# Mutating a nanobody against a RidA family protein

Our target is a RidA family protein: MDQTLYLSGQVGLIPGTQKLIPGGIAEETRQTMDNIRQVLSAYSYELNDVVKCTVFLNDMKDFPAFNEAYKRYFQSGHLPARSTVGVSGLAMNAKVEVECFAAK

Our starting binder is a nanobody, numbered sequentially along its chain: QVQLQESGGGLVQAGDSLRLSCTTSGSTGRFLFMGWFRQAPGEEREFGASITITGITYYADSVKGRFTISRDNAKNTVYLQMNSLKAEDTAVYYCAAIRLRGGNLYYTSFYWGQGTQVTVSS

Folding the sequences together gives this model.
Amino acid sequence: MDQTLYLSGQVGLIPGTQKLIPGGIAEETRQTMDNIRQVLSAYSYELNDVVKCTVFLNDMKDFPAFNEAYKRYFQSGHLPARSTVGVSGLAMNAKVEVECFAAK
Amino acid sequence: QVQLQESGGGLVQAGDSLRLSCTTSGSTGRFLFMGWFRQAPGEEREFGASITITGITYYADSVKGRFTISRDNAKNTVYLQMNSLKAEDTAVYYCAAIRLRGGNLYYTSFYWGQGTQVTVSS
């Protein structure tokens, strides 16, 4: 049986709180990706095991800054498949939400 | 059953330091993070600091620069080093272990210790 881990979408919540990290799209992207890494680690997965992510942006004008922060989390040649879409709003007025799944 | 036991509280003078400890037993692994919260009389319990499974730390603005959270996995223990204590830091300090529920941070389950009193006199 394939070992596939499906992660719920993550936003830039500060661990232990229900508050988004301040500082705008670059900080929210970093926090979102760090939160994904923590969830992966809790199930003995790592970012290199991620095969697909779907990105939801509240404002597509944020894409360049989002992308610069996002791509730092993956090695060249290990970028997962990605779809990025603009939405009319996200929970907690987040600027970004990222939903990934991983496979070993 | 997860059990959390705090220690290290007490009465100190403003400017002093204290180190709180929280030892976990009953279950390990699968906690996204551990943290310290505090509750002053008549107030709601508030976030102080957290440390993630990979060692990243976060602090409330009111304690940043003065408090340091750390962990010793060999001892199943999380610490809160509290320096430059102020009267405003007087509270019951609670250790928390937070487990993912439902696949995201909205649906986390908190396990709480019994709390340890920290009193800072001027």
């Amino acid at each position: 049986m394939d070992q596939t881990l499906y992660l719920s979408g993550q936003v830039g919540l500060i661990p232990g709180t229900q508050k988004l990290i301040p500082g705008g799209i670059a900080e929210e992207t970093r926090q979102t990706m760090d939160n994904i890494r923590q969830v992966l680690s809790a199930y003995s997965y790592e970012l290199n095991d991620v095969v697909k992510c779907t990105v939801f942006l509240n404002d597509m004008k944020d894409f360049p800054a989002f992308n610069e922060a996002y791509k730092r989390y993956f090695q060249s040649g290990h970028l997962p498949a990605r779809s990025t879409v603009g939405v009319s709003g996200l929970a907690m007025n987040a600027k970004v939400e990222v939903e990934c799944f991983a496979a070993k | 059953q997860v059990q959390l036991q705090e220690s290290g509280g007490g009465l100190v003078q403003a400017g002093d330091s204290l180190r709180l400890s929280c030892t976990t037993s009953g279950s390990t692994g699968r906690f996204l993070f551990m943290g310290w919260f505090r509750q002053a009389p008549g107030e709601e319990r508030e976030f102080g600091a957290s440390i993630t499974i990979t060692g990243i730390t976060y602090y409330a603005d009111s304690v940043k620069g003065r408090f340091t959270i750390s962990r010793d996995n060999a001892k199943n223990t999380v610490y809160l080093q509290m320096n430059s204590l102020k009267a405003e830091d007087t509270a019951v300090y609670y250790c928390a272990a937070i487990r993912l529920r439902g696949g995201n941070l909205y649906y986390t389950s908190f396990y709480w210790g019994q709390g340890t009193q920290v009193t800072v006199s001027s």

Every structure and binding outcome here is a computational estimate, and none has been measured.

## Arg30Thr, Ser50Gly and Leu105Thr

We begin at binder Arg30, which rests on target Tyr43; Ser50, which hydrogen-bonds to the target's Pro15 backbone; and Leu105, which touches target Leu13 and Asn35. With these mutations, the binder is predicted to bind less avidly. None of the replacements keeps a steady contact and the pose shifts, so they are probably too short for their sites.

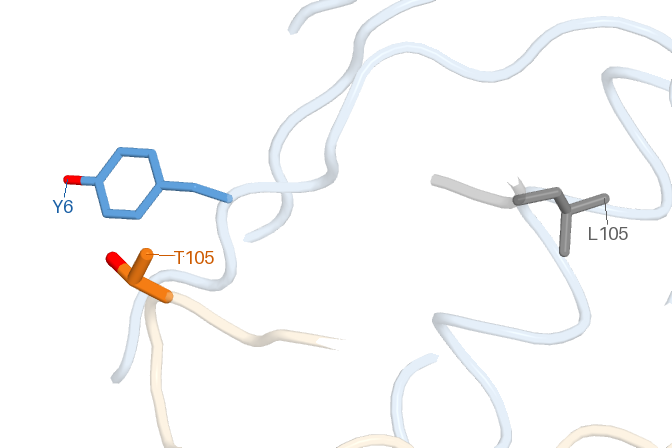
Leu105Thr near target Tyr6, with the old binder laid onto the new pose; the old side chain is gray, the new orange and the target blue. Each close-up shows one of several predicted models, with close polar atoms joined by dashes; the text counts only contacts that most of the models share.

## Phe33Leu, Ile53Gln and Thr54Leu

Binder Phe33 covers target Pro15 and Gly16. On a target helix, Ile53 meets Gln38, Ser41 and Ala42, and Thr54 hydrogen-bonds to Gln38. According to the prediction, this mutant holds the target about equally well, so we keep the starting design. Leu33 retains only Pro15 and Gln53 grazes the helix, but Leu54 lies against Arg37, Gln38 and Ser41, perhaps compensating.

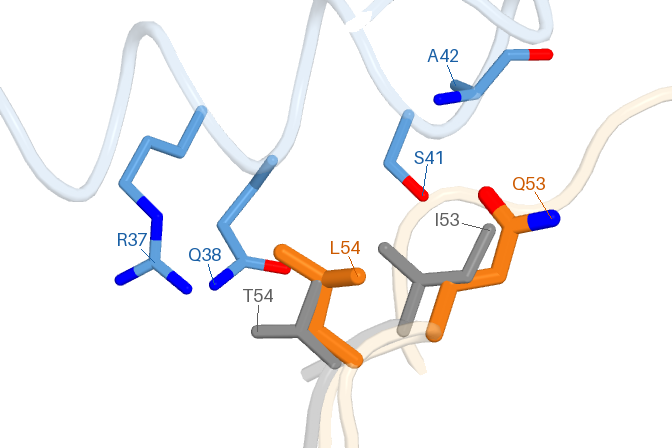
Thr54Leu and Ile53Gln beside target Arg37, Gln38, Ser41 and Ala42.

## Ser50Arg and Asn104Tyr

Here we enlarge binder Ser50, bonded to target Pro15, and Asn104, which touches target Ser8. The result is a large loss of predicted affinity. No reliable pose emerges, though arginine plausibly crowds a spot where serine fits.

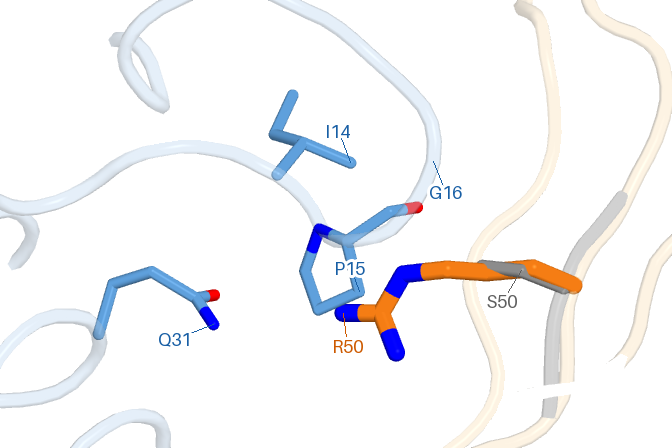
Ser50Arg, laid onto the earlier pose, near target Ile14, Pro15, Gly16 and Gln31.

## Gly102Arg, Gly103Leu and Asn104Phe

In the binder's CDR3 loop, both glycine backbones bond to target Ser8, Gly103 also bonds to target Gln10, and Asn104 leans on Ser8. Once mutated, the binder is predicted to bind far more loosely. Leu103 and Phe104 make backbone bonds to Ser8, but Arg102 makes none and the Gln10 bond disappears. Three bulky residues may be too much here.

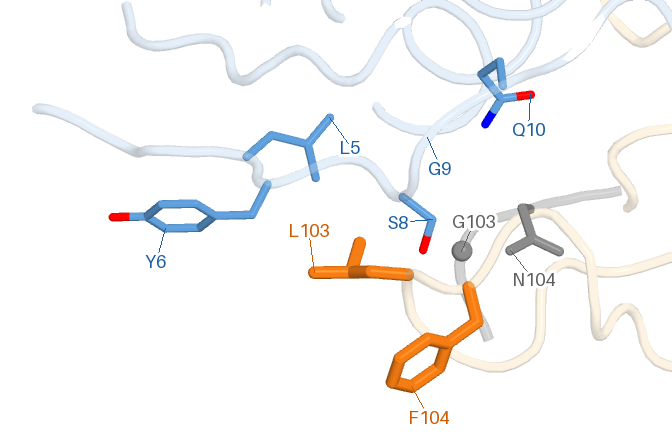
Gly103Leu and Asn104Phe beside target Tyr6, Ser8 and Gln10.

## Phe33His and Thr52Asn

Binder Phe33 and Thr52 both touch target Pro15, and Thr52 hydrogen-bonds to target Gln38. This pair of mutations is expected to weaken the complex greatly. The pose is uncertain, but more polar side chains may suit proline's nonpolar ring poorly.

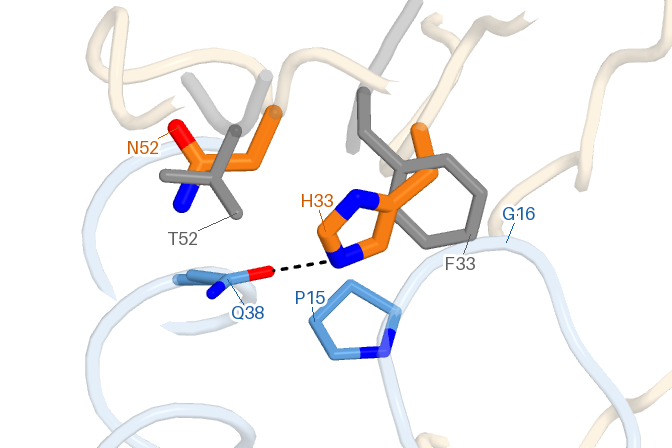
Phe33His and Thr52Asn with target Pro15, Gly16 and Gln38.

## Arg30Phe, Tyr58Ser and Asn104Phe

Binder Tyr58 lies on target Ile14, Pro15 and Gln31, hydrogen-bonding to that glutamine, while Arg30 and Asn104 touch target Tyr43 and Ser8. With these mutations, modelled binding is far less avid. We have no trustworthy pose, although losing the broad tyrosine ring is a reasonable suspect.

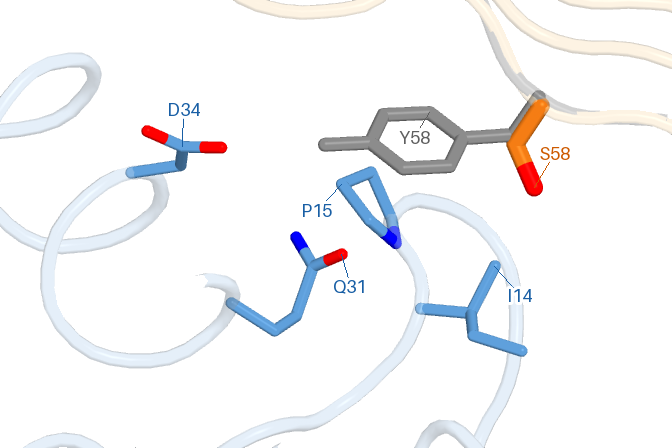
Tyr58Ser, laid onto the earlier pose, near target Ile14, Pro15 and Gln31.

## Ser50Glu, Thr52Asp and Tyr58Asp

All three original binder residues contact target Pro15. According to the prediction, this mutant is much worse at holding the target. It cannot be placed reliably; burying three neighboring negative charges around a proline would probably be costly.

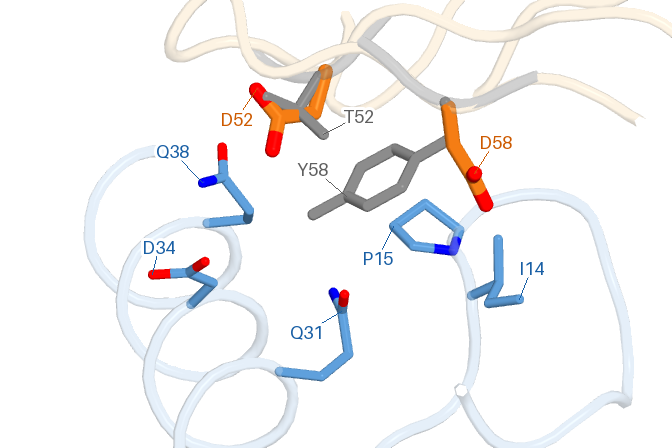
Tyr58Asp and Thr52Asp, laid onto the earlier pose, near target Pro15, Gln31 and Asp34.

## Leu32Ile, Thr52Arg and Asn104Val

Binder Leu32 touches target Gln38 and Val39, Thr52 sits between target Pro15 and Gln38, and Asn104 meets target Ser8. Predicted affinity falls steeply. Without a dependable pose, we can only suspect that arginine overfills threonine's space.

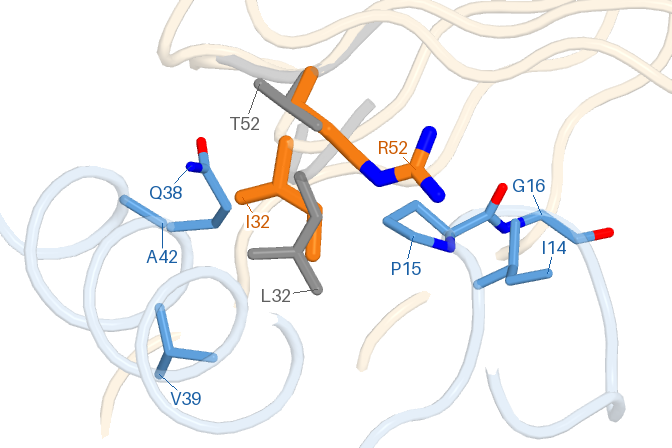
Thr52Arg and Leu32Ile, laid onto the earlier pose, near target Pro15, Gln38 and Val39.

## Leu32Ile and Gly103Thr

Binder Leu32 rests on target Gln38 and Val39, while Gly103 reaches target Ser8 and Gln10 through its backbone. Once these mutations are made, the binder is predicted to bind far more tightly, and this becomes the best design so far.

Ile32 keeps the same partners. Thr103 retains the Gln10 bond, hydrogen-bonds to Ser8's backbone and side chain, and nestles against target Leu7 and Tyr43. Binder Arg30 also gains a bond to the target's Ser41 backbone. Threonine's compact pairing of hydroxyl and methyl probably suits this mixed site, though neither mutation is tested alone.

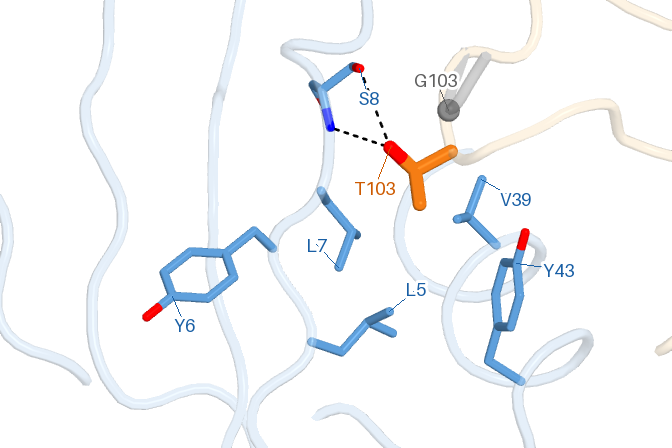
Gly103Thr among target Tyr6, Leu7, Ser8 and Tyr43.

## Phe33Asp, Ser50Asn and Tyr58Leu

Carrying Ile32 and Thr103 forward, we return to binder Phe33, Ser50 and Tyr58, all in contact with target Pro15. These mutations are expected to weaken the complex severely. No convincing pose remains, possibly because both aromatic rings around the proline are gone.

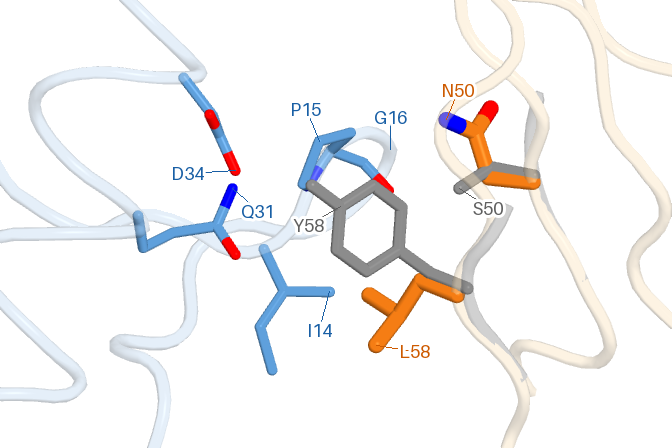
Tyr58Leu and Ser50Asn, laid onto the earlier pose, near target Ile14, Pro15 and Gln31.

## Leu100Val, Thr103Glu and Tyr106Thr

Binder Leu100 touches target Val39, Thr103 holds target Ser8 and its neighbors, and Tyr106 meets target Leu13, Gln18 and Met92. With these mutations, the binder is predicted to bind much less avidly. Val100 stays in contact, but Glu103 and Thr106 only brush the target. Losing Thr103's hydrogen bonds is a likely contributor.

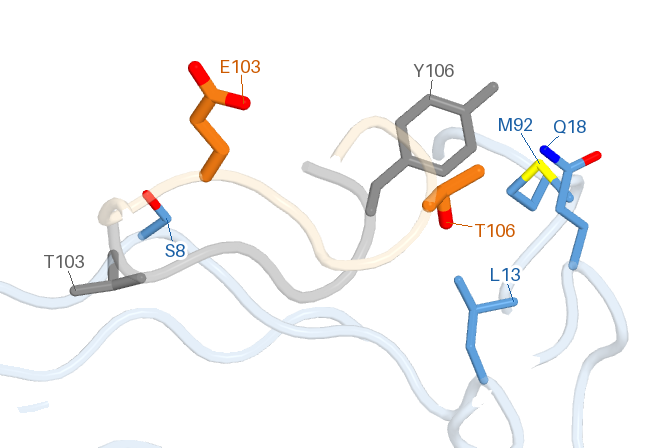
Thr103Glu and Tyr106Thr near target Ser8, Leu13, Gln18 and Met92, with the old binder laid onto the new pose.

## Ser50Gly, Ile56Leu and Gly102Ala

Binder Ser50 bonds to target Pro15, Ile56 touches target Asp34, and Gly102's backbone now bonds to target Tyr43. The prediction makes this mutant far worse at holding the target. Leu56 and Ala102 keep their partners, but Gly50 loses its bond and binder Ile32 leaves the helix. The missing hydroxyl may matter.

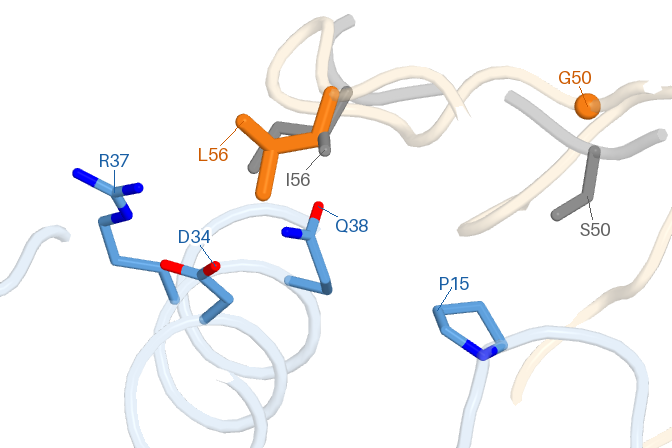
Ile56Leu and Ser50Gly with target Pro15 and Asp34.

## Ile53Asn and Leu100Val

Binder Ile53 covers target Gln38, Ser41 and Ala42, and Leu100 touches target Val39. Predicted affinity drops sharply. Asn53 gains a hydrogen bond but contacts only Gln38, Val100 loses Val39, and binder Ile32 again disengages. One polar bond apparently cannot replace this nonpolar cover.

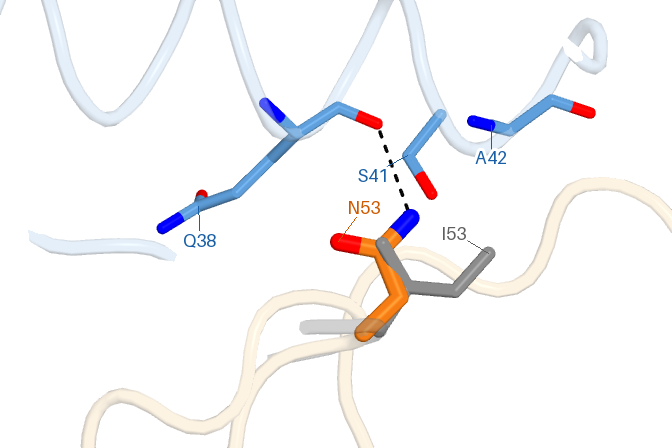
Ile53Asn beside target Gln38, Ser41 and Ala42.

## Asn104Ser, Tyr106Arg and Phe110Tyr

Binder Asn104 touches target Ser8, Tyr106 meets target Leu13, Gln18 and Met92, and Phe110 skims target Gly16. Once mutated, the binder is predicted to bind more tightly, so all three mutations join the best design so far.

Ser104 and Arg106 make only glancing contact, but Tyr110 hydrogen-bonds to Gly16's backbone, and the backbone of binder Leu105 bonds to Gln18. These bonds may outweigh the lost packing.

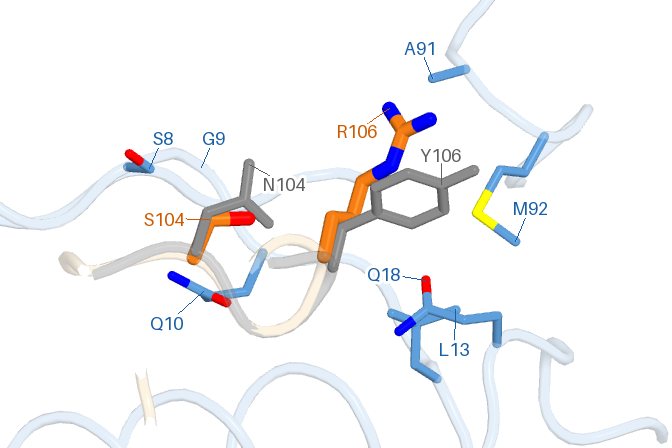
Tyr106Arg and Asn104Ser near target Ser8, Leu13, Gln18 and Met92.

## Thr54Ile, Ile56Ser and Leu105Val

Binder Thr54 hydrogen-bonds to target Gln38, and Ile56 now only grazes the helix. Leu105 touches target Asn35 and Val39, with backbone bonds to target Gln10 and Gln18. These mutations are expected to strengthen the complex, and we carry them forward.

Ile54 lies against target Arg37 and Gln38, Ser56 stays peripheral, and Val105 keeps the Gln10 bond while touching target Leu13 and Asn35. Better nonpolar fit may repay the lost hydrogen bonds.

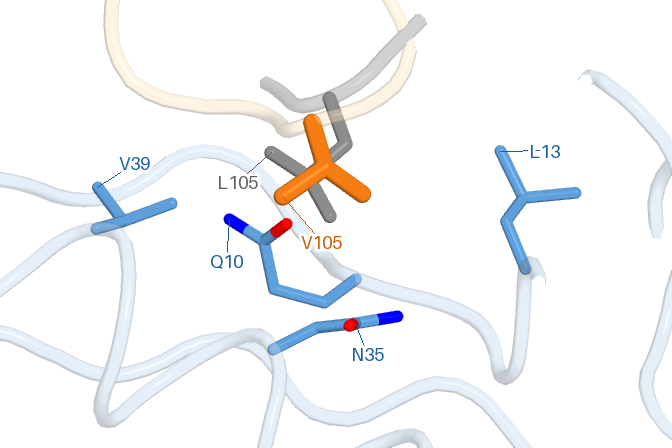
Leu105Val among target Gln10, Leu13, Asn35 and Val39.

## Ser104Tyr and Val105Tyr

Binder Ser104 skims the target's Ser8 loop, while Val105 sits against target Leu13 and Asn35. With two tyrosines, modelled binding is less avid. Tyr104 rests on Ser8 and Tyr105 reaches target Pro15 and Gln38, but binder Thr103 loses a bond to Ser8. The added bulk may disturb better contacts.

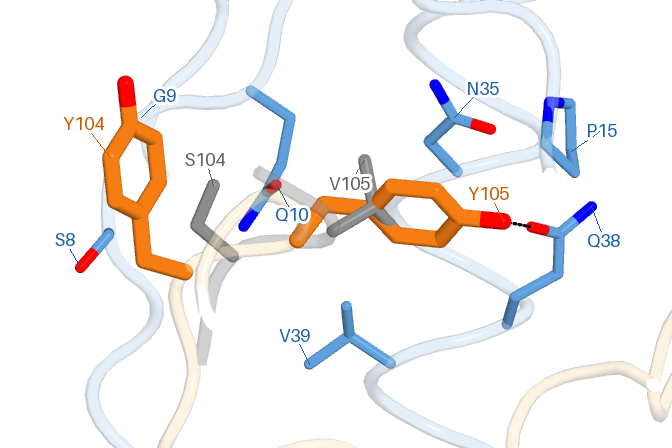
Val105Tyr and Ser104Tyr near target Ser8, Pro15, Asn35 and Gln38.

## Thr52Val, Tyr58Phe and Arg106Tyr

Binder Thr52 touches target Pro15 and Gln38, Tyr58 bonds to target Gln31, and Arg106's backbone bonds to target Gln18. According to the prediction, this mutant holds the target far less well. Val52 keeps its partners, Phe58 retains only Pro15, and Tyr106 trades the bond for contact with target Leu13. Tyr58's hydroxyl may be important, although it is not tested alone.

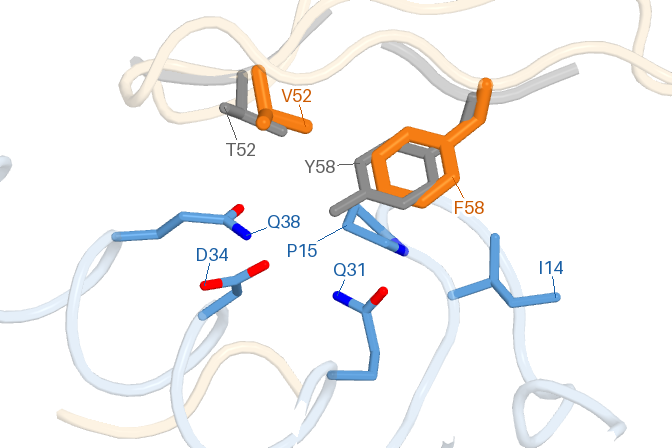
Tyr58Phe and Thr52Val near target Ile14, Pro15, Gln31 and Gln38.

## What this target wants

The overall best, predicted to bind far better than the start, carries Leu32Ile, Thr54Ile, Ile56Ser, Gly103Thr, Asn104Ser, Leu105Val, Tyr106Arg and Phe110Tyr: QVQLQESGGGLVQAGDSLRLSCTTSGSTGRFIFMGWFRQAPGEEREFGASITIIGSTYYADSVKGRFTISRDNAKNTVYLQMNSLKAEDTAVYYCAAIRLRGTSVRYTSYYWGQGTQVTVSS

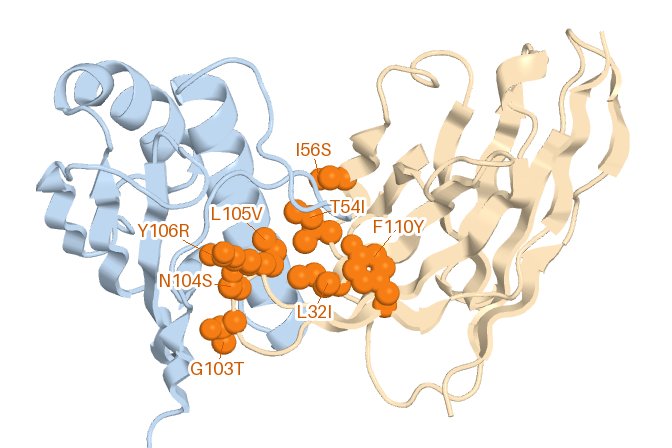
The final complex, with the target pale blue, the binder pale orange and mutated side chains as orange spheres.

Because the mutations come in groups, preferences at single positions are inferences. Around target Pro15, the predictions favor the binder's aromatic Phe33, small Ser50 and Thr52, and Tyr58 with its hydroxyl on target Gln31. Nearby, binder Tyr110 offers a hydroxyl to target Gly16.

Along the target helix from Arg37 to Tyr43, they favor branched nonpolar side chains at binder positions 32, 53, 54 and 100. Around target Ser8 and Gln10, they favor a compact CDR3, with Thr103 both packing and hydrogen-bonding and Val105 beside it.

They disfavor charged side chains around Pro15, stripping the hydroxyl from binder position 50 or 58, and crowding binder positions 102 to 105 with several bulky residues.